# A minibinder against single-stranded DNA-binding protein

A tryptophan offers its broad aromatic ring on a strand of single-stranded DNA-binding protein, in a site otherwise rich in arginine and lysine. This protein is the target of a helical minibinder of 74 residues.

Target sequence: MNSVQLMGNLARDPEIRFTKTGKAVARFTVACTRTYVPAGSQEQRELTDFIPCVAWGNLAESCGNNLAKGSRVFVEGRISVRSYETAEGQKRYVTEVVADFVGQTLGSDSRQFSAQPASPQQGPASSGSGFDGLGSDSDEEIPF

Starting binder: SLIMRIRRQNERLIRAGMIIDAFLDLVEHMYDHGMDAEGDRLYDEFSGARNYREQLRIVYKYERRLFRRIAAQQ

The tryptophan is the target's W56, and binder helices 2 and 3 meet it from the start. Below, target residues are always identified as such, and all others belong to the binder. Every structure, and every verdict that binding rises, falls or holds, is computed rather than measured. Each candidate is made from, and compared with, the best design so far, called the reference.

## The target's K20 loop and the helices facing it

Y31, on helix 2, rests against the target's T19 and K20. Does Y31->F reduce the predicted affinity?

No, predicted affinity seems steady, and the starting design remains the reference. F31 keeps both contacts and also reaches the target's T21, suggesting that the tyrosine hydroxyl adds little here.

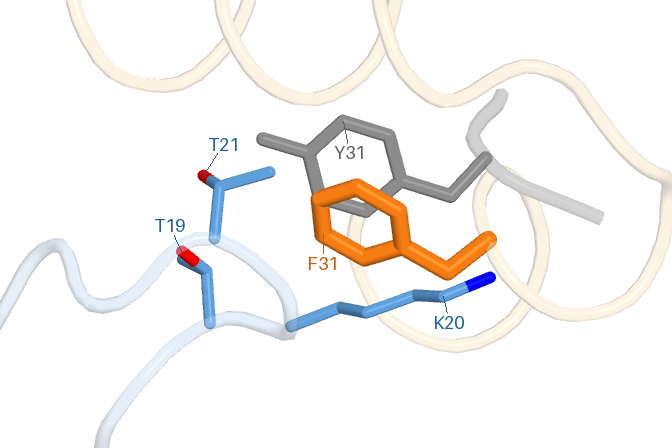
Y31->F beside target T19, K20 and T21, with the old side chain gray, the new one orange and target residues blue. The close-ups each come from a single predicted structure, whose polar contacts are dashed; the text counts only contacts that most of the models share.

Y31 meets the target's T19 and K20, while Y52 on helix 4 lies against the target's R82. Do Y31->M and Y52->K together weaken or strengthen modelled binding?

They weaken it greatly in the model and are dropped. No reliable pose emerges, so new contacts cannot be read. A lysine beside an arginine could be repelled, but the effects of the two mutations cannot be separated.

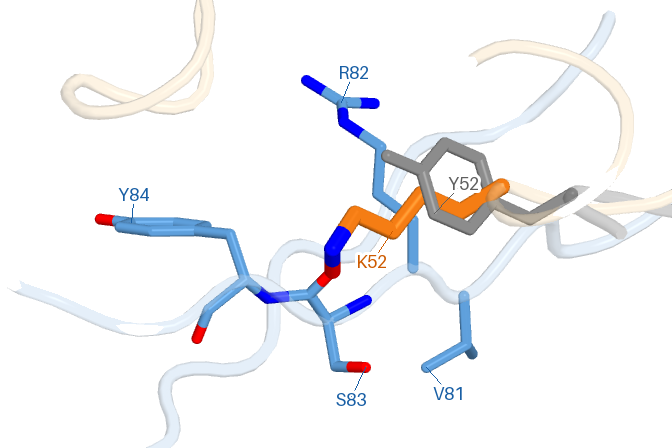
Y52->K with target V81, R82, S83 and Y84.

G39, in helix 3, makes no lasting contact with the target. Could G39->A give the binder a tighter predicted hold?

Yes, the computed hold is tighter, and this candidate becomes the reference. A39 has no lasting contact either, but the backbones of loop residues A49 and R50 gain hydrogen bonds to the target's R78. Alanine favors a helix more than glycine does, so it may steady helix 3 and the loop that follows.

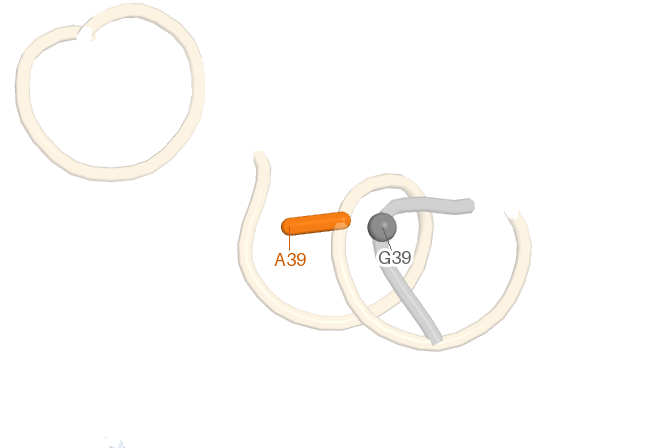
G39->A, with no target residue near enough to draw.

F23, on helix 2, sits against the target's W56. Is the F23->I candidate expected to keep, gain or lose binding?

It is expected to lose binding, so F23 stays. I23 still touches the tryptophan. Relative to the reference, I20, V27 and D40 gain packing, while R50 loses its backbone bond to the target's R78. A branched aliphatic side chain probably matches the flat indole less well than a phenyl ring does.

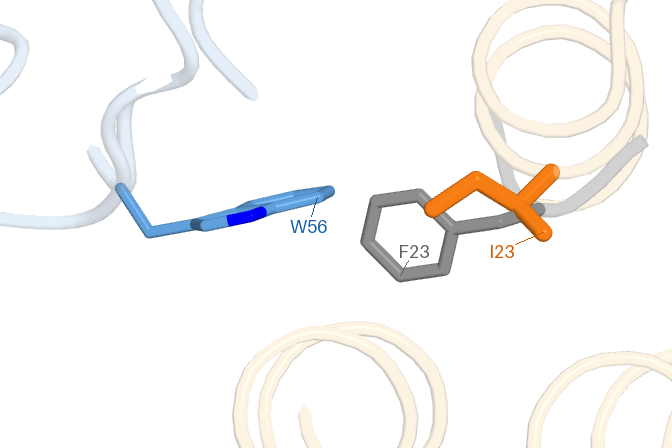
F23->I beside target W56.

In the reference, Y31 touches the target's T19 and K20 and hydrogen-bonds to that lysine's backbone; V59 on helix 4 has no regular target contact. How do Y31->E and V59->H affect computed binding strength?

Computed strength increases, and both mutations enter the reference. E31 lies against the target's K20 and hydrogen-bonds with it, while H59 finds no regular partner. V27 gains contact with the target's T19 as Y43 loses it. An acid plausibly suits this lysine-bearing loop, although H59 may contribute through the binder's fold.

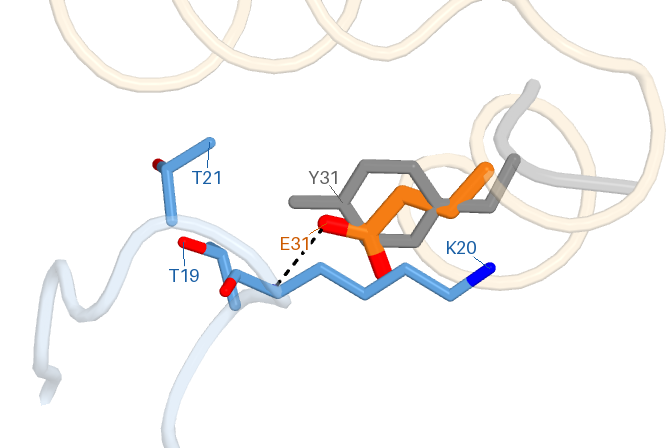
Y31->E with target T19, K20 and T21.

## Around the target's W56

F46, on helix 3, also leans on the target's W56. Does F46->L reduce the predicted affinity?

Yes, predicted affinity seems to decrease, and F46 is retained. L46 only grazes the tryptophan, and I20 shifts from the target's V54 to its W56. Leucine is hydrophobic but apparently lacks the reach and flat surface of the ring.

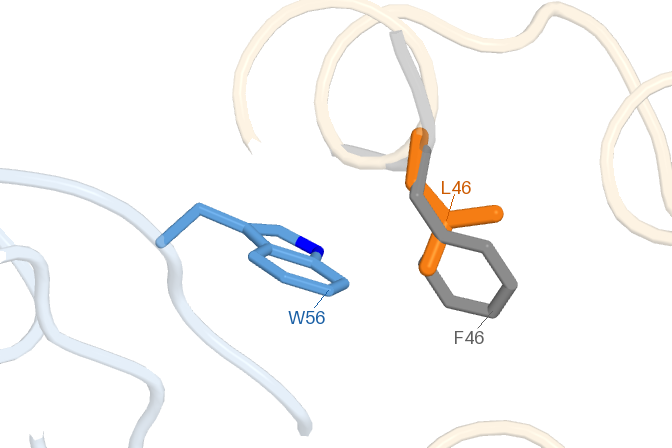
F46->L beside target W56.

F23 presents its ring to the target's W56. Does F23->Y weaken or strengthen modelled binding?

It weakens modelled binding, and the reference stands. Y23 still meets the tryptophan, so the contacts do not explain the loss. The hydroxyl may be awkward to bury; taken with the isoleucine result, this suggests a preference for a ring without a polar tip.

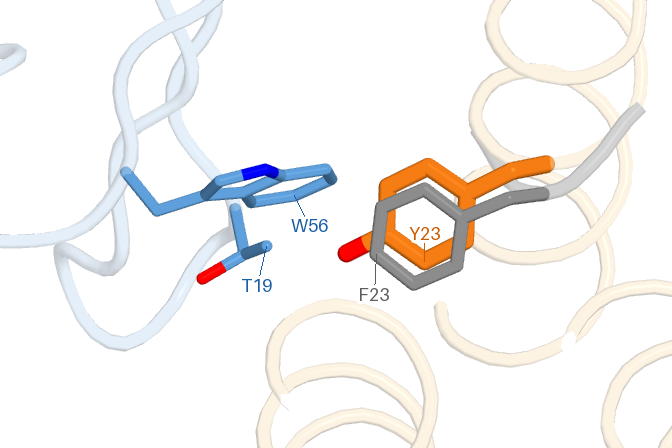
F23->Y with target T19 and W56.

## Toward the target's R78 and R82

I19, on helix 2, lies against the target's R82. Could I19->V give a tighter predicted hold?

No, the predicted hold stays similar, and I19 remains. V19 keeps the arginine contact, although A49 loses its backbone bond to the target's R78. The extra carbon of isoleucine seems dispensable.

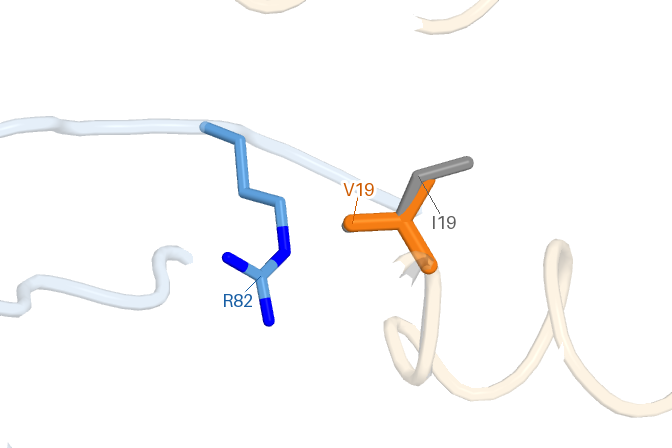
I19->V beside target R82.

Loop residue R50 hydrogen-bonds through its backbone to the target's R78. Is R50->M expected to keep, gain or lose binding?

It is expected to keep binding, leaving the reference unchanged. M50 merely brushes that arginine, so neither the lost bond nor the positive charge at position 50 appears essential.

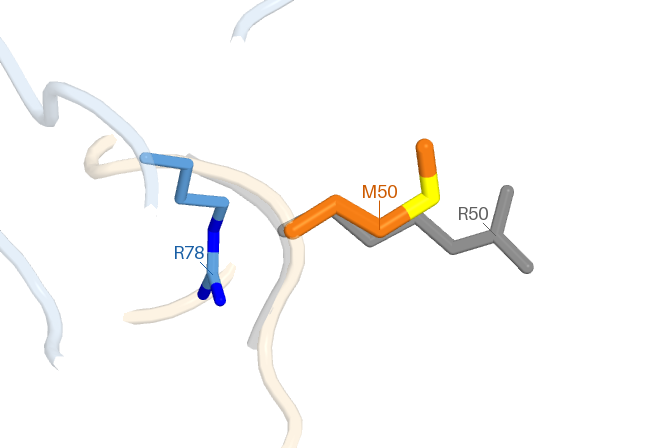
R50->M beside target R78.

R12, on helix 1, has no persistent target contact. What does R12->E do to computed binding strength?

Computed strength is essentially unaffected, and R12 stays. E12 finds no persistent partner, and A49 loses its backbone bond to the target's R78. Adding negative charge without a partner seems to offer little, even against a basic site.

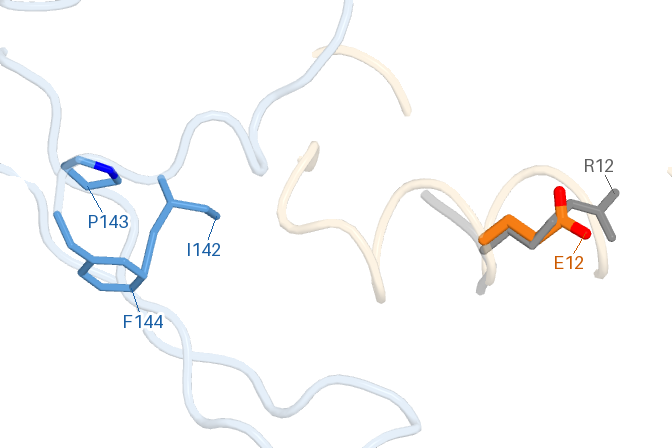
R12->E with target I142, P143 and F144.

A16 on helix 1 grazes the target's Y84, and I20 on helix 2 nestles against the target's R27 and V54. Do A16->E and I20->E reduce the predicted affinity?

Yes, predicted affinity seems to fall, and neither is kept. E16 still only grazes the tyrosine. E20 retains the target's R27 and forms a salt bridge with its R82, but leaves its V54 and sits near its negatively charged E96. Repulsion and lost hydrophobic packing may outweigh the bridge, though E16 could share responsibility.

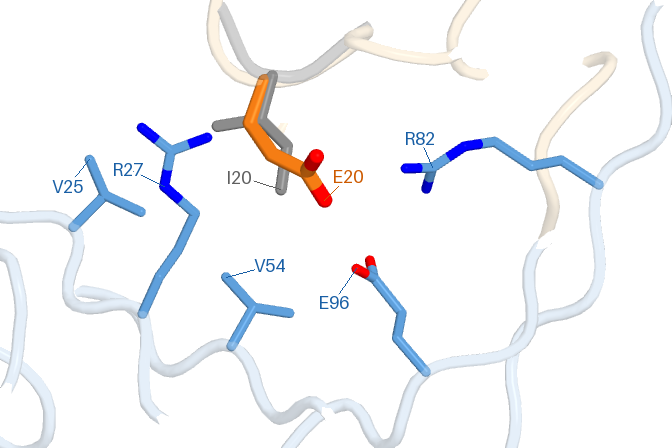
I20->E among target V25, R27, V54, R82 and E96.

## Helix 3 along the target's K20 to A24

D36, on helix 3, makes only glancing contact with the target's K20. Does D36->L weaken or strengthen modelled binding?

It strengthens modelled binding and joins the reference. L36 is also marginal to the lysine, but D32 now forms a salt bridge with it. The benefit may be indirect: leucine favors a helix, and removing a nearby acid could let the lysine settle on D32.

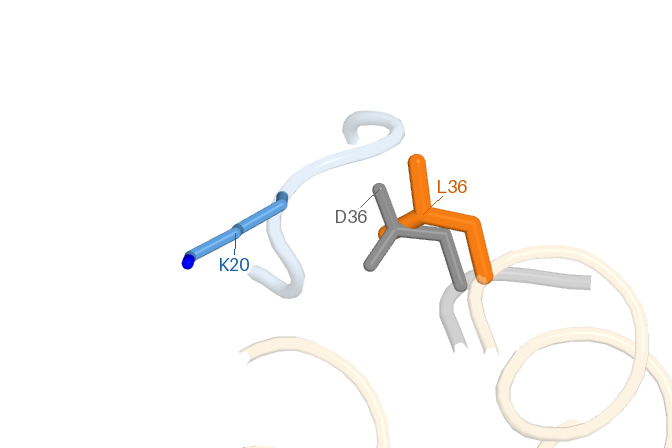
D36->L beside target K20.

Y43 fits against the target's K23, A24 and W56 and hydrogen-bonds to the target backbone at A24 and G57. Could Y43->I give a tighter predicted hold?

No, the predicted hold is far looser, and Y43 stays. I43 touches the target's T19 and K23, but the tryptophan contact and backbone bonds disappear. New packing by E31 and D40 apparently cannot replace a side chain that supplies both an aromatic face and a well-placed hydroxyl.

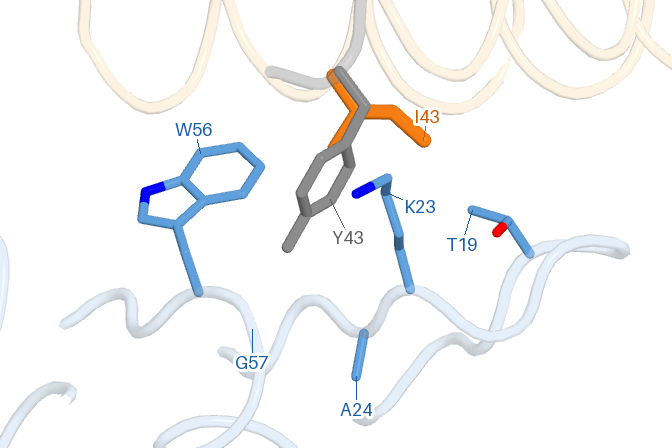
Y43->I with target T19, K23, A24, W56 and G57.

I19 contacts the target's R82, while Y43 combines ring packing with bonds to the target backbone. Is a candidate with I19->F and Y43->W expected to keep, gain or lose binding?

It is expected to lose binding and is set aside. F19 keeps the arginine contact. W43 spreads across the target's T19, K23, A24, V25 and W56 without tyrosine's hydrogen bonds, and A49 loses its bond to the target's R78. Broader packing may not compensate for those bonds, though F19 could also matter.

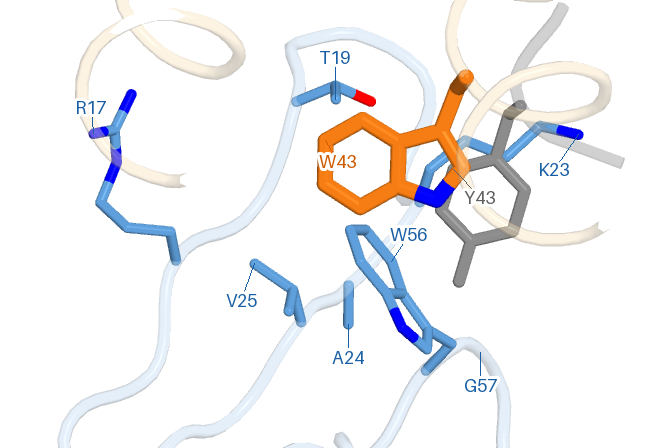
Y43->W among target R17, T19, K23, A24, V25, W56 and G57.

## Across the target's strands and the adjoining loop

A16 lies just within reach of the target's Y84. What is the impact of A16->S on computed binding strength?

Computed strength is about the same, so A16 remains. S16 touches the tyrosine just as lightly, while E31 gains packing against the target's T19 and L36 against its K20. This peripheral position appears to accept either small side chain.

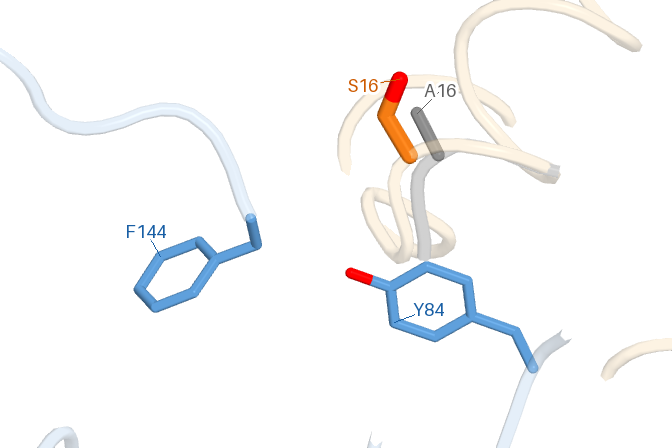
A16->S with target Y84 and F144.

On helix 3, D40 touches and hydrogen-bonds to the target's T21, and F46 meets the target's W56. Do D40->E and F46->V reduce the predicted affinity?

Yes, predicted affinity drops sharply, and both are discarded. E40 trades the threonine for packing and a salt bridge with the target's K23. V46 still contacts the tryptophan, but L24 loses the target's V25. Removing the ring probably hurts, as with leucine at 46, and the lost hydrogen bond may add to the cost; their shares are unknown.

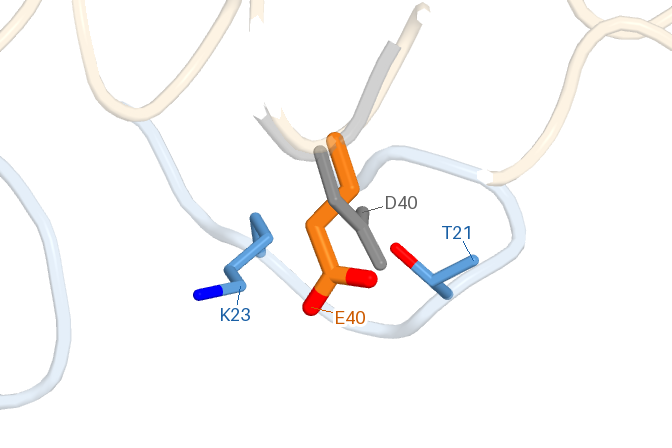
D40->E with target T21 and K23.

R15 on helix 1 brushes the target's Y84 and E85, while S47 on helix 3 rests on the target's W56. Do R15->E and S47->E weaken or strengthen modelled binding?

They weaken it in the model, and the reference stands. E15 skims the target's Y84, E85 and T86, and E47 still meets the tryptophan. E31 and L36 gain packing, but A49 loses its bond to the target's R78. An acid may be unwelcome beside the indole or near the target's E85; this pair cannot show which.

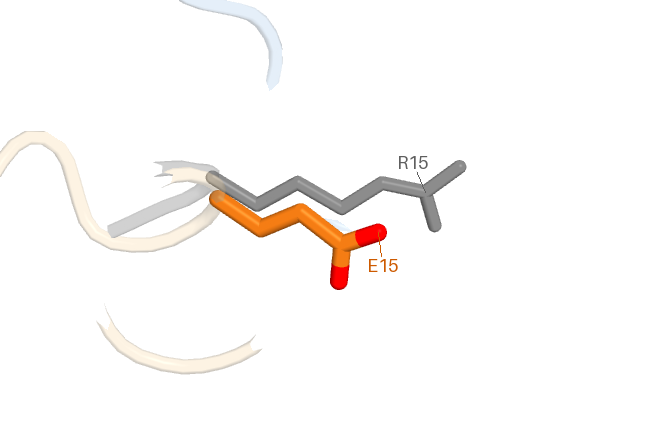
R15->E, with no target residue near enough to draw.

L24, on helix 2, lies across the target's R17 and V25. Could L24->E give a tighter predicted hold?

No, the predicted hold is looser, and L24 is kept. E24 retains the target's R17 and forms a salt bridge with its R27, but loses its V25. D40 gains a bridge to the target's K23, while A49 loses its bond to the target's R78. Covering the valine with a nonpolar side chain seems worth more than the added charge pairs.

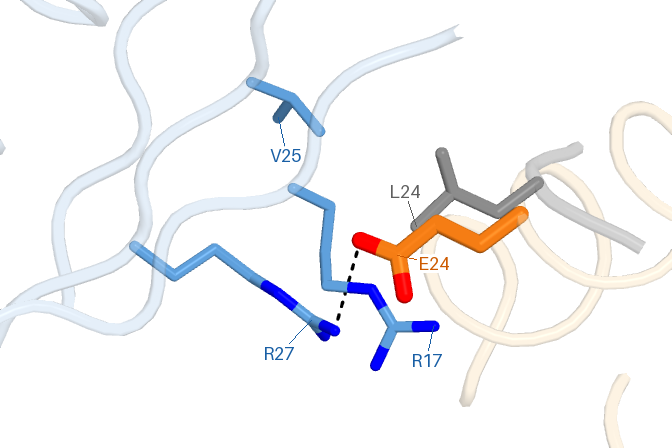
L24->E with target R17, V25 and R27.

E31 sits against the target's K20 and hydrogen-bonds to its backbone. Is E31->M expected to keep, gain or lose binding?

It is expected to lose a great deal, so E31 stays. M31 touches the target's T19 and K20 without the hydrogen bond, and A49 loses its bond to the target's R78. Lost charge and hydrogen bonding may matter, yet nonpolar phenylalanine is tolerated in the starting design. Methionine's flexibility or the changed surroundings may therefore contribute too.

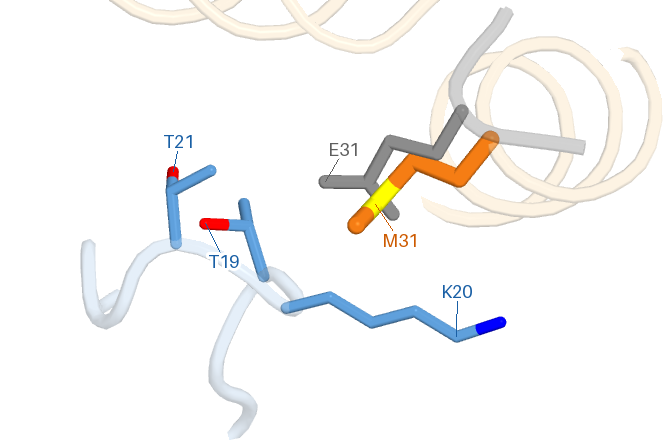
E31->M with target T19, K20 and T21.

## The whole interface

The best design is the reference established by D36->L, which also carries G39->A, Y31->E and V59->H. It is predicted to bind far better than the start, with a confidently modelled interface.

Final binder: SLIMRIRRQNERLIRAGMIIDAFLDLVEHMEDHGMLAEADRLYDEFSGARNYREQLRIHYKYERRLFRRIAAQQ

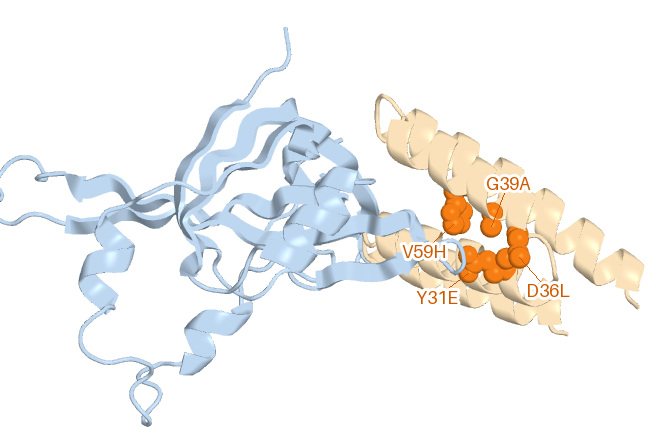
The final complex, with the target pale blue, the binder pale orange and side chains that differ from the start as orange spheres.

The predictions favor an aromatic cluster around the target's W56: phenylalanines at binder positions 23 and 46, and a tyrosine at 43 that also bonds to the target backbone. Beside it, they favor nonpolar L24 over the target's V25 and, less certainly, I20 over its V54. Polar contacts line the edge, with E31 and D32 at the target's K20 and D40 at its T21. D21 and D44 form salt bridges with the target's R27 and K23 respectively, though neither is tested by mutation. Helix-friendly residues are favored at 36 and 39 despite little direct contact.

The predictions argue against replacing the cluster's rings with aliphatic side chains, adding a hydroxyl at 23, or placing methionine at 31. Basic as this site is, they favor keeping acids at its edge and preserving hydrophobic packing, even where a glutamate could add a salt bridge.